# Nanobody variants against a Thalassotalea STAS/SEC14 domain-containing protein

An aspartate on a strand of the target, a STAS/SEC14 domain-containing protein from Thalassotalea, gathers a cluster of hydrogen bonds from the starting nanobody's CDR2. Nearby lie a glutamate and a hydrophobic patch. All structures here are computed, as is every judgment of whether a mutation strengthens, weakens or preserves binding; nothing is measured.

Target sequence: MLNVTLQPNYGVVIFELDGQLSVQDFIHAAHKIDPYIDHAGGLKGGLVCVLGWPVWESFAAFSQHLAFIRNHHHHMAKVAIVSNSTSFKLFAPIYGTSLQCQIKCFAIDAIESGKDWILAD

Starting nanobody (VHH): EVQLVESGGGLVQPGGSLTLSCAASGFTFSDYYMAWYRQAPGKKRELVAFISIAGNAHYMDSVKGRFTISRDNAKNSVYLQMNSLRAEDTAVYYCAARPTIYSPWSWGQGTLVTVSS

Predicted structure:
Amino acid sequence: MLNVTLQPNYGVVIFELDGQLSVQDFIHAAHKIDPYIDHAGGLKGGLVCVLGWPVWESFAAFSQHLAFIRNHHHHMAKVAIVSNSTSFKLFAPIYGTSLQCQIKCFAIDAIESGKDWILAD
Amino acid sequence: EVQLVESGGGLVQPGGSLTLSCAASGFTFSDYYMAWYRQAPGKKRELVAFISIAGNAHYMDSVKGRFTISRDNAKNSVYLQMNSLRAEDTAVYYCAARPTIYSPWSWGQGTLVTVSS
């Protein structure tokens, strides 16, 4: 399941990736954030909380996840990844170089630090 | 109103095992993230284990392979199985609950675990 919370006063979106991910999860996420992006011109950032290793319901769900990233990353100046995964901590700066946004990892108990980093200049 | 009641603490020898329980009430348990924190004397409260709504468990490095967090949504309860206990595991253990990853935690009263010869 993907839970999406938009905080329009901050220009921040919060994604909670927990359990199995479906095509519908990403369709609902786009429907929730796209009107704000269209009106405001983008987001200050996204807080991506990876609560388990991503498990996609189907290959179509995986493809939709990649399409969602491709379609939305240039609308977010900063992406904070909240995870205790060593793989995310090690490779987050490399992914940010490939995507036109800044990416930084934070521990699961440091979500406020992630939000503070997004909101900083 | 979120209410969390820990039990199962006590004195145990090094290498021993203990199971902590936390009974939850006053909220829809299956919609909440659950965690165990601990606080040793003179130290900050620190995350021990976290279990997501979907049941994904996360542990601090020093307890991986020794501790297991689990939840039983039918009993509105979260558990911490602690094996191969060490003196440094001595602390007050707190059950914690929150409805979203960014919400403040609600806390239980704590249960003392003492690991000593």
């Amino acid at each position: 399941m993907l839970n999406v919370t938009l905080q329009p006063n901050y220009g921040v979106v919060i994604f909670e990736l927990d359990g199995q991910l479906s095509v519908q999860d990403f369709i609902h996420a786009a429907h929730k954030i796209d009107p704000y992006i269209d009106h405001a011109g983008g987001l200050k950032g996204g807080l991506v909380c990876v609560l388990g290793w991503p498990v996609w319901e189907s290959f179509a769900a995986f493809s939709q996840h990649l399409a969602f990233i491709r379609n939305h990353h240039h609308h977010m100046a900063k992406v904070a990844i909240v995870s205790n995964s060593t793989s995310f901590k090690l490779f987050a700066p490399i992914y940010g170089t490939s995507l036109q946004c800044q990416i930084k990892c934070f521990a699961i108990d440091a979500i406020e630090s992630g939000k503070d980093w997004i909101l900083a200049d | 109103e979120v209410q969390l009641v820990e039990s199962g603490g006590g004195l145990v020898q090094p290498g021993g095992s203990l199971t902590l329980s936390c009974a939850a009430s006053g909220f829809t348990f299956s919609d909440y993230y659950m965690a165990w924190y601990r606080q040793a004397p003179g130290k900050k409260r620190e995350l021990v284990a976290f279990i997501s709504i979907a049941g994904n468990a996360h542990y601090m490095d020093s307890v991986k392979g020794r501790f297991t967090i689990s939840r039983d949504n039918a009993k509105n309860s979260v558990y911490l199985q602690m094996n191969s206990l060490r003196a440094e595991d001595t602390a007050v253990y707190y059950c914690a609950a929150r409805p979203t990853i960014y919400s403040p935690w609600s806390w239980g009263q704590g249960t003392l675990v003492t690991v000593s010869s």

Numbering is sequential along each chain and follows no antibody scheme. Mutations are always in the binder, and each trial starts from the running best.

## Trial 1: I101Y

Binder I101, in CDR3, lies against target E16, C49, L51 and I111, and its backbone hydrogen bonds to E16. With I101Y, predicted binding comes out weaker than for the starting design, which remains the running best. The variant cannot be placed reliably on the target. A plausible reading is that the rigid ring fits this patch poorly.

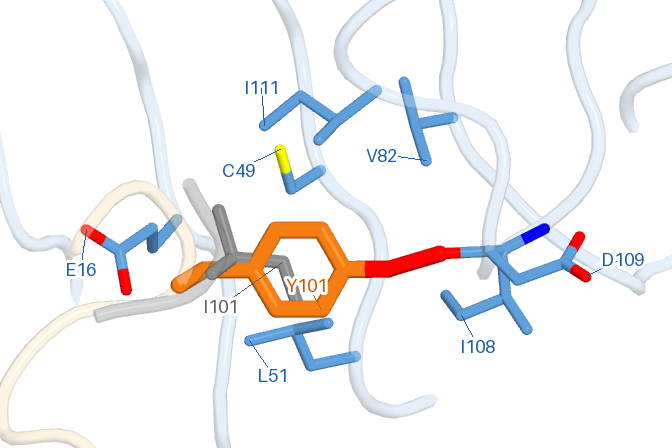
I101Y near target E16, C49, L51 and I111, with the old side chain gray, the new one orange and target residues blue. These views use one predicted model apiece and draw its polar contacts as dashes; a bond that most other predictions lack is treated as absent in the text.

## Trial 2: S52N+Y102W

In CDR2, S52 hydrogen bonds to target D18 and touches L51; in CDR3, Y102 hydrogen bonds to target T5 and rests against T5 and I14. By the model's reckoning, this variant is a far weaker binder than the running best. No dependable complex emerges. Both side chains grow, so crowding is possible at either position.

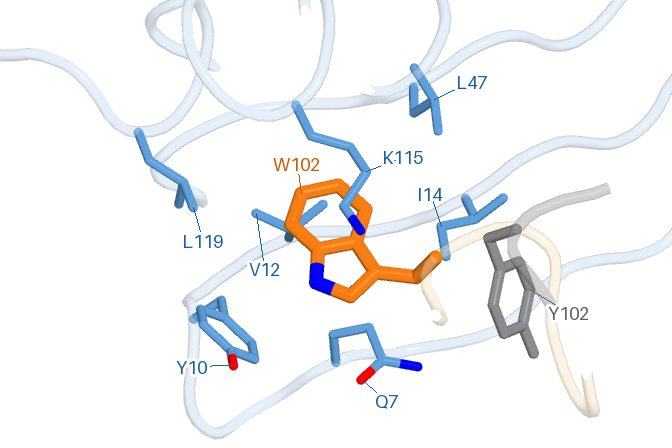
Y102W with target Q7, V12, I14 and K115.

## Trial 3: Y33H+I101L

Y33, in CDR1, hydrogen bonds to target E16 and leans on E16 and L51, while binder I101 covers the hydrophobic patch. In the prediction, Y33H+I101L seems to help binding, and it becomes the running best.

Binder H33 keeps the hydrogen bond without tyrosine's packing, and L101 keeps isoleucine's contacts. Binder Y102 loses its bond to target T5. These contacts do not explain the gain, and neither mutation can be credited alone.

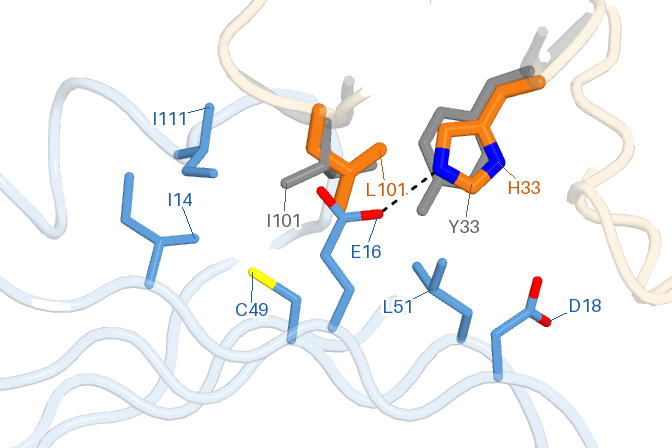
Y33H+I101L among target E16, C49, L51 and I111.

## Trial 4: L101Y

Binder L101 contacts target E16, C49, L51 and I111. Modeling suggests that, upon L101Y, the binder loses affinity, so leucine stays. The tyrosine keeps those partners, reaches target I108 and hydrogen bonds to its backbone, while binder Y102 regains its bond to target T5. Tyrosine has now lost to both isoleucine and leucine, which suggests that accommodating the ring costs more than added contacts repay.

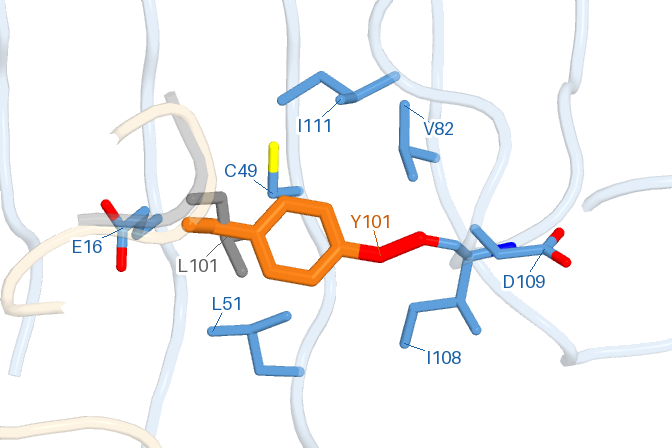
L101Y with target E16, C49, L51, I108 and I111.

## Trial 5: L101Q+Y102L

Binder L101 sits on the hydrophobic patch, and its neighbor Y102 touches target I14 and I111. With L101Q+Y102L, computed binding comes out about equal to the running best, which is kept.

Glutamine preserves the contacts at 101, the new leucine adds target K115, and binder F50 and H58 settle against target L51. Position 101 may tolerate a neutral polar side chain of similar size, though the mutations could also offset each other.

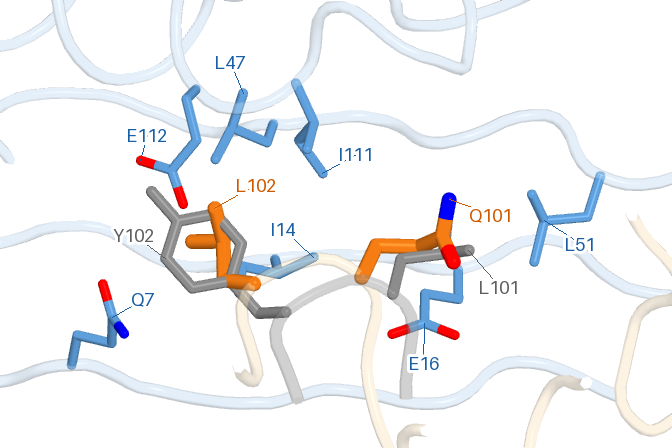
L101Q+Y102L beside target I14, E16, L51 and I111.

## Trial 6: H33Y+L101D

Binder H33 and the backbone of L101 both hydrogen bond to target E16, with the leucine side chain on the patch. The model rates this variant a weaker binder than the running best.

The tyrosine bonds to target N3 and E16, and binder L47 and T100 gain contacts, but the aspartate leaves the patch and only grazes target T5. A carboxylate probably suits neither the nonpolar surface nor the nearby glutamate, although its effect is not isolated.

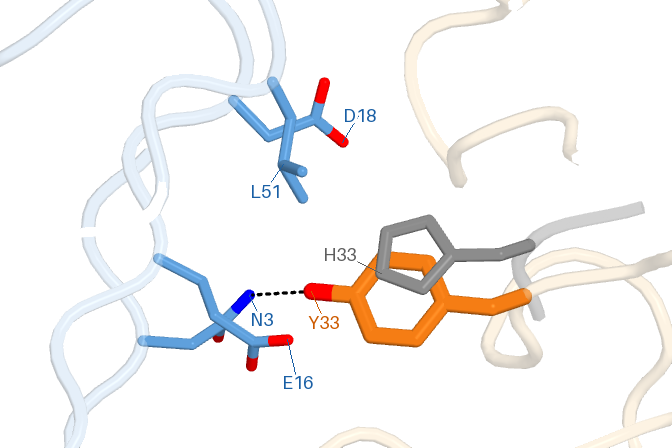
H33Y with target N3, E16, D18 and L51.

## Trial 7: T100R

T100, in CDR3, makes only glancing contact with target N3, T5 and E16. T100R seems to help predicted binding and joins Y33H+I101L in the running best. The arginine lies along target N3, hydrogen bonds to it and forms a salt bridge with E16. Its length and positive charge likely let it engage polar groups that threonine hardly reaches.

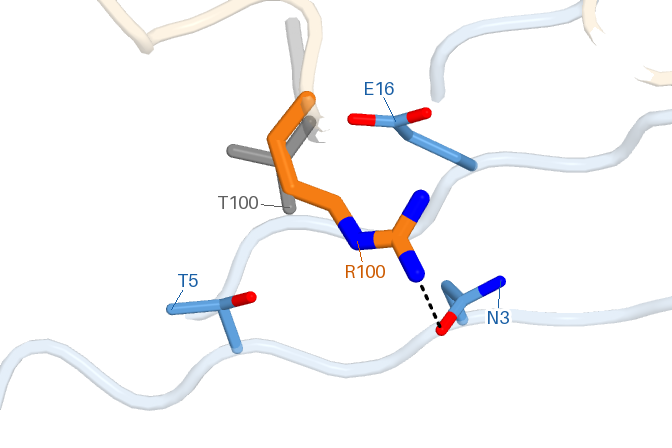
T100R beside target N3, T5 and E16.

## Trial 8: A54K+H58R

In CDR2, A54 touches target D18 and bonds to it through the binder backbone. Binder H58 hydrogen bonds to the backbone of target L51 and rests on I108. Modeling suggests that the binder loses affinity with this pair.

Both hydrogen bonds survive and the lysine reaches target M1, but it forms no salt bridge with D18, and the arginine gives up target I108. Lost packing or unpaired charge may be responsible.

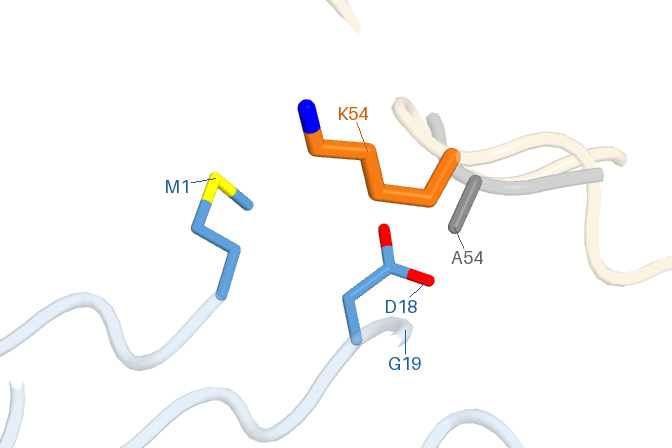
A54K near target M1, D18 and G19.

## Trial 9: A54G+R100G

Binder A54 sits against target D18, and binder R100 engages target N3 and E16. With A54G+R100G, modeled binding comes out weaker than for the running best.

Position 54 retains only its backbone bond, and position 100 scarcely reaches target E16. Binder I53 picks up target M1 but loses its bond to D18. The missing side chains, and perhaps the loop flexibility that glycine brings, probably account for the decline.

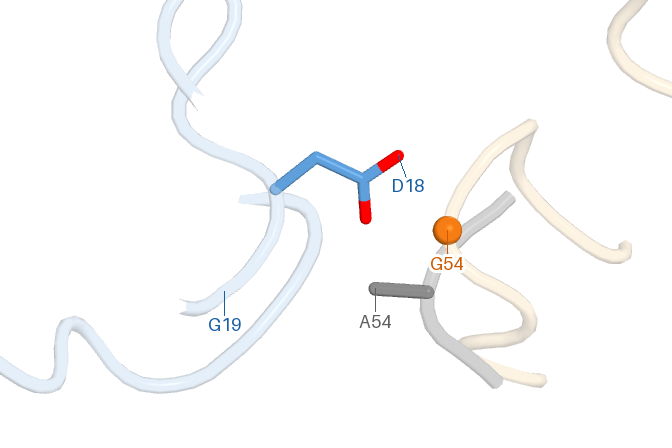
A54G next to target D18 and G19.

## Trial 10: H33Y+R98T

Binder H33 hydrogen bonds to target E16, whereas R98, in CDR3, has no lasting contact with the target. By the model's reckoning, this variant binds more weakly than the running best.

The tyrosine keeps the bond and packs against target E16 and L51, and the threonine stays off the target. Binder F50 gains contact with target L51, while binder L101 stops packing against target E16. Tyrosine may crowd the leucine, or the arginine may support CDR3's shape.

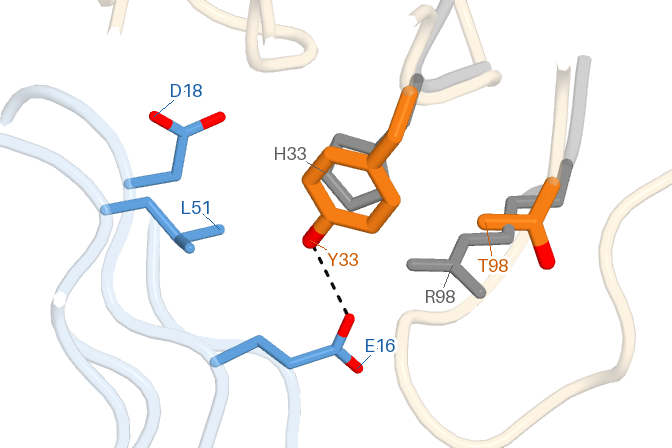
H33Y+R98T with target E16, D18 and L51.

## Trial 11: A54Y+L101S

Binder A54 contacts target D18, and binder L101 spans target E16, C49, L51 and I111. In the calculation, A54Y+L101S seems to hurt binding severely, and no trustworthy binding geometry results. Serine may be too small to cover the patch, tyrosine too bulky for its place in CDR2, or both.

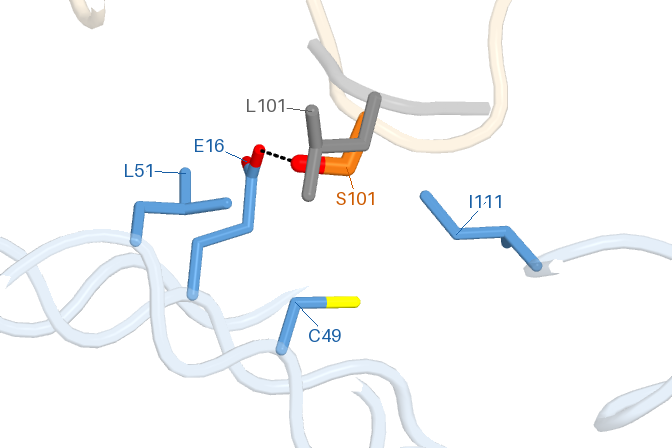
L101S among target E16, C49, L51 and I111.

## Trial 12: A54L

Binder A54 lies against target D18 and gives it a backbone hydrogen bond. Modeling suggests that, upon A54L, affinity for the target falls.

The leucine keeps these contacts and adds target M1, and binder F50 and H58 gain packing against target L51. However, binder I53 loses its backbone bond to target D18. The larger side chain probably shifts the loop away from its best hydrogen-bonding arrangement.

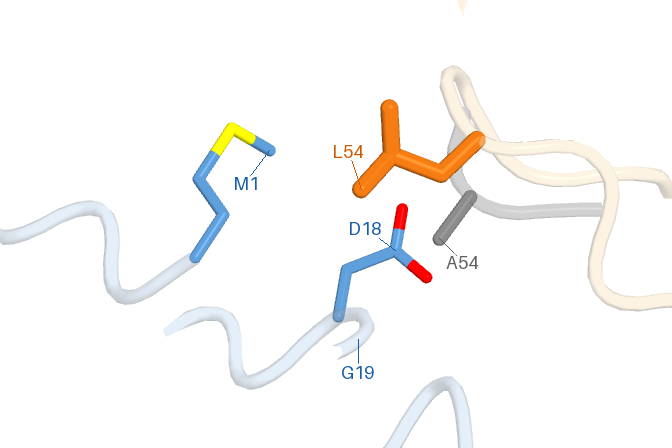
A54L near target M1, D18 and G19.

## Trial 13: S52K+R100Q

Binder S52 bonds to target D18 beside L51, and binder R100 pairs with target N3 and E16. With S52K+R100Q, predicted binding comes out far weaker than for the running best, and the binder's placement is uncertain. Lysine may not fit where serine does, despite a charge that complements aspartate. Glutamine also cannot form arginine's salt bridge, so either mutation could contribute.

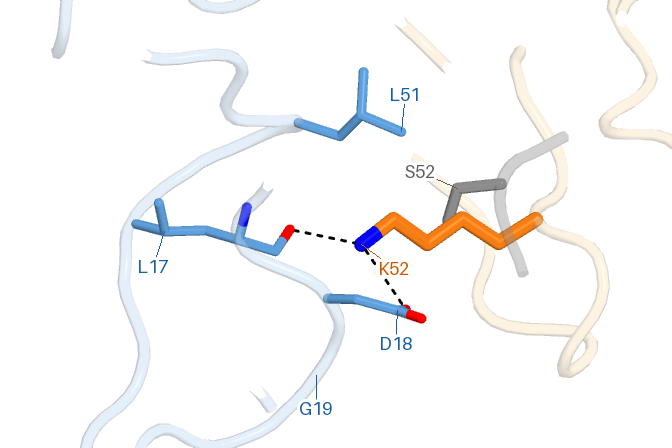
S52K with target L17, D18, G19 and L51.

## Trial 14: I53Y+Y102N

I53, in CDR2, bonds to target D18 through its backbone. In the present running best, binder Y102 hydrogen bonds to target T5 and touches T5 and I14. The model ranks this variant as the weaker binder.

The new tyrosine bonds to target N3 and touches D18 but lacks the backbone bond. The asparagine retains only target I14, and binder R100 loses its salt bridge. A disturbed CDR2 and reduced packing at 102 are both plausible causes.

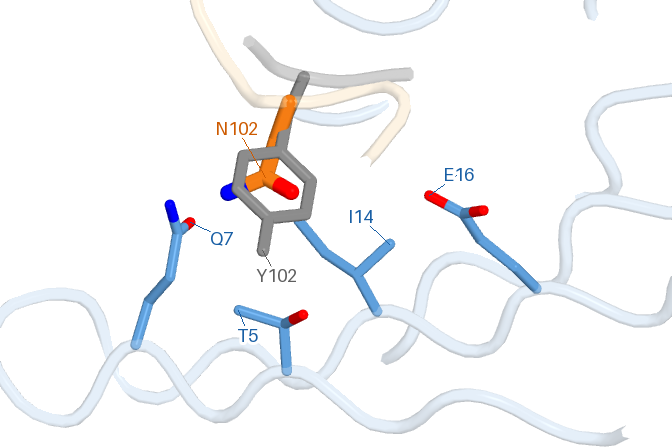
Y102N beside target T5, Q7, I14 and E16.

## Trial 15: Y102M+S103L

Binder Y102 contacts target T5 and I14, while its CDR3 neighbor S103 has no consistent target partner. Y102M+S103L seems to help computed binding, and both mutations enter the running best.

The methionine lies across target I14 and the helix residues I111, E112 and K115, while the leucine makes no stable contact. The bond to target T5 and the salt bridge of binder R100 both disappear. Packing by the flexible methionine may outweigh those losses, though an indirect effect of S103L remains possible.

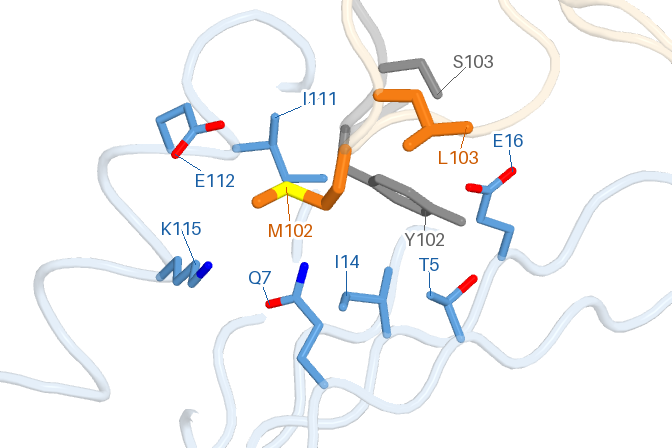
Y102M+S103L with target T5, I14, I111, E112 and K115.

## Trial 16: I53H

Binder I53 meets target D18 only through a backbone hydrogen bond. Modeling suggests that, upon I53H, the binder loses affinity. The histidine keeps that bond, adds one from its side chain and touches target M1 and D18, so the contacts leave the loss unexplained.

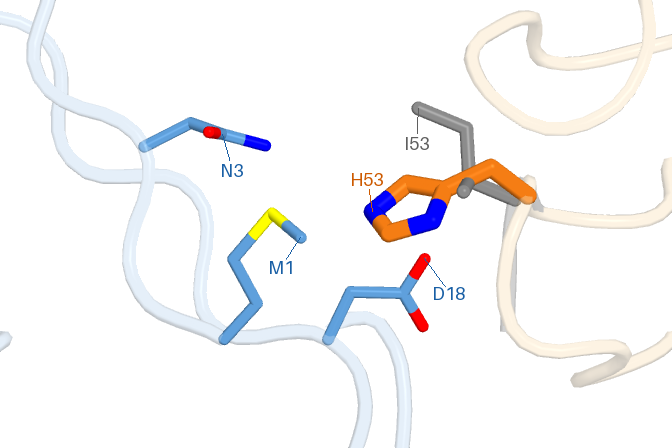
I53H near target M1, N3 and D18.

## Trial 17: S52T

Binder S52 hydrogen bonds to target D18 and touches L51. With S52T, predicted binding comes out about equal to the running best, so serine stays. Threonine preserves both contacts and also packs against target D18, while binder I53 reaches target M1. A small side chain with a hydroxyl appears sufficient here.

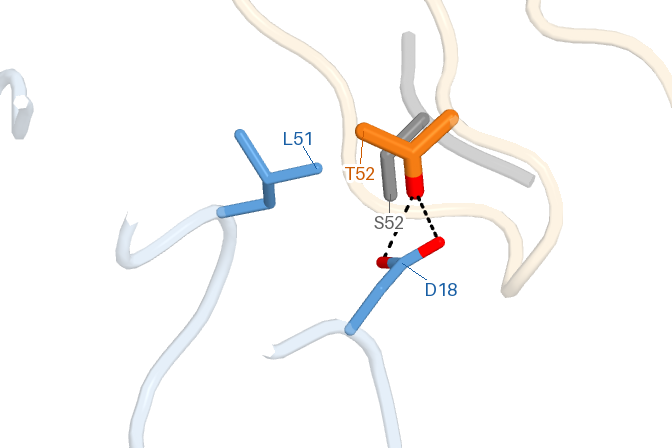
S52T with target D18 and L51.

## Y33H+T100R+I101L+Y102M+S103L

The best design overall carries the mutations of trials 3, 7 and 15. It is predicted to bind far better than the start, and its interface is modeled with confidence.

Final sequence: EVQLVESGGGLVQPGGSLTLSCAASGFTFSDYHMAWYRQAPGKKRELVAFISIAGNAHYMDSVKGRFTISRDNAKNSVYLQMNSLRAEDTAVYYCAARPRLMLPWSWGQGTLVTVSS

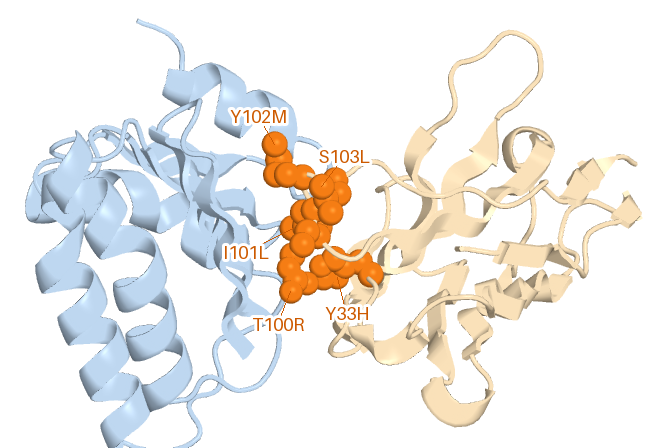
The whole final complex, with the target pale blue, the binder pale orange and side chains that differ from the start as orange spheres.

## What this target wants from a binder

Around target D18, the predictions favor a compact CDR2 that donates hydrogen bonds from the side chains of S52 and N56 and the backbones of I53 and A54. Serine or threonine suits 52, and isoleucine at 53 and alanine at 54 fare best among the residues tried. Binder H58 extends the interface to target L51 and I108.

Around target N3 and E16, they favor arginine at 100, although its salt bridge is absent from the final model. Histidine at 33 also appears preferable to tyrosine, but that exchange is never tested alone.

On the patch of target C49, L51 and I111, they favor a medium-sized, uncharged side chain at 101, such as leucine. At 102, they favor methionine reaching from target I14 to the helix, at least together with S103L.

The predictions argue against tyrosine at 101, leucine at 54 and histidine at 53, each of which loses despite adding contacts. Paired mutations give less direct warnings against aspartate or serine at 101, asparagine or lysine at 52, and giving up the arginine at 100.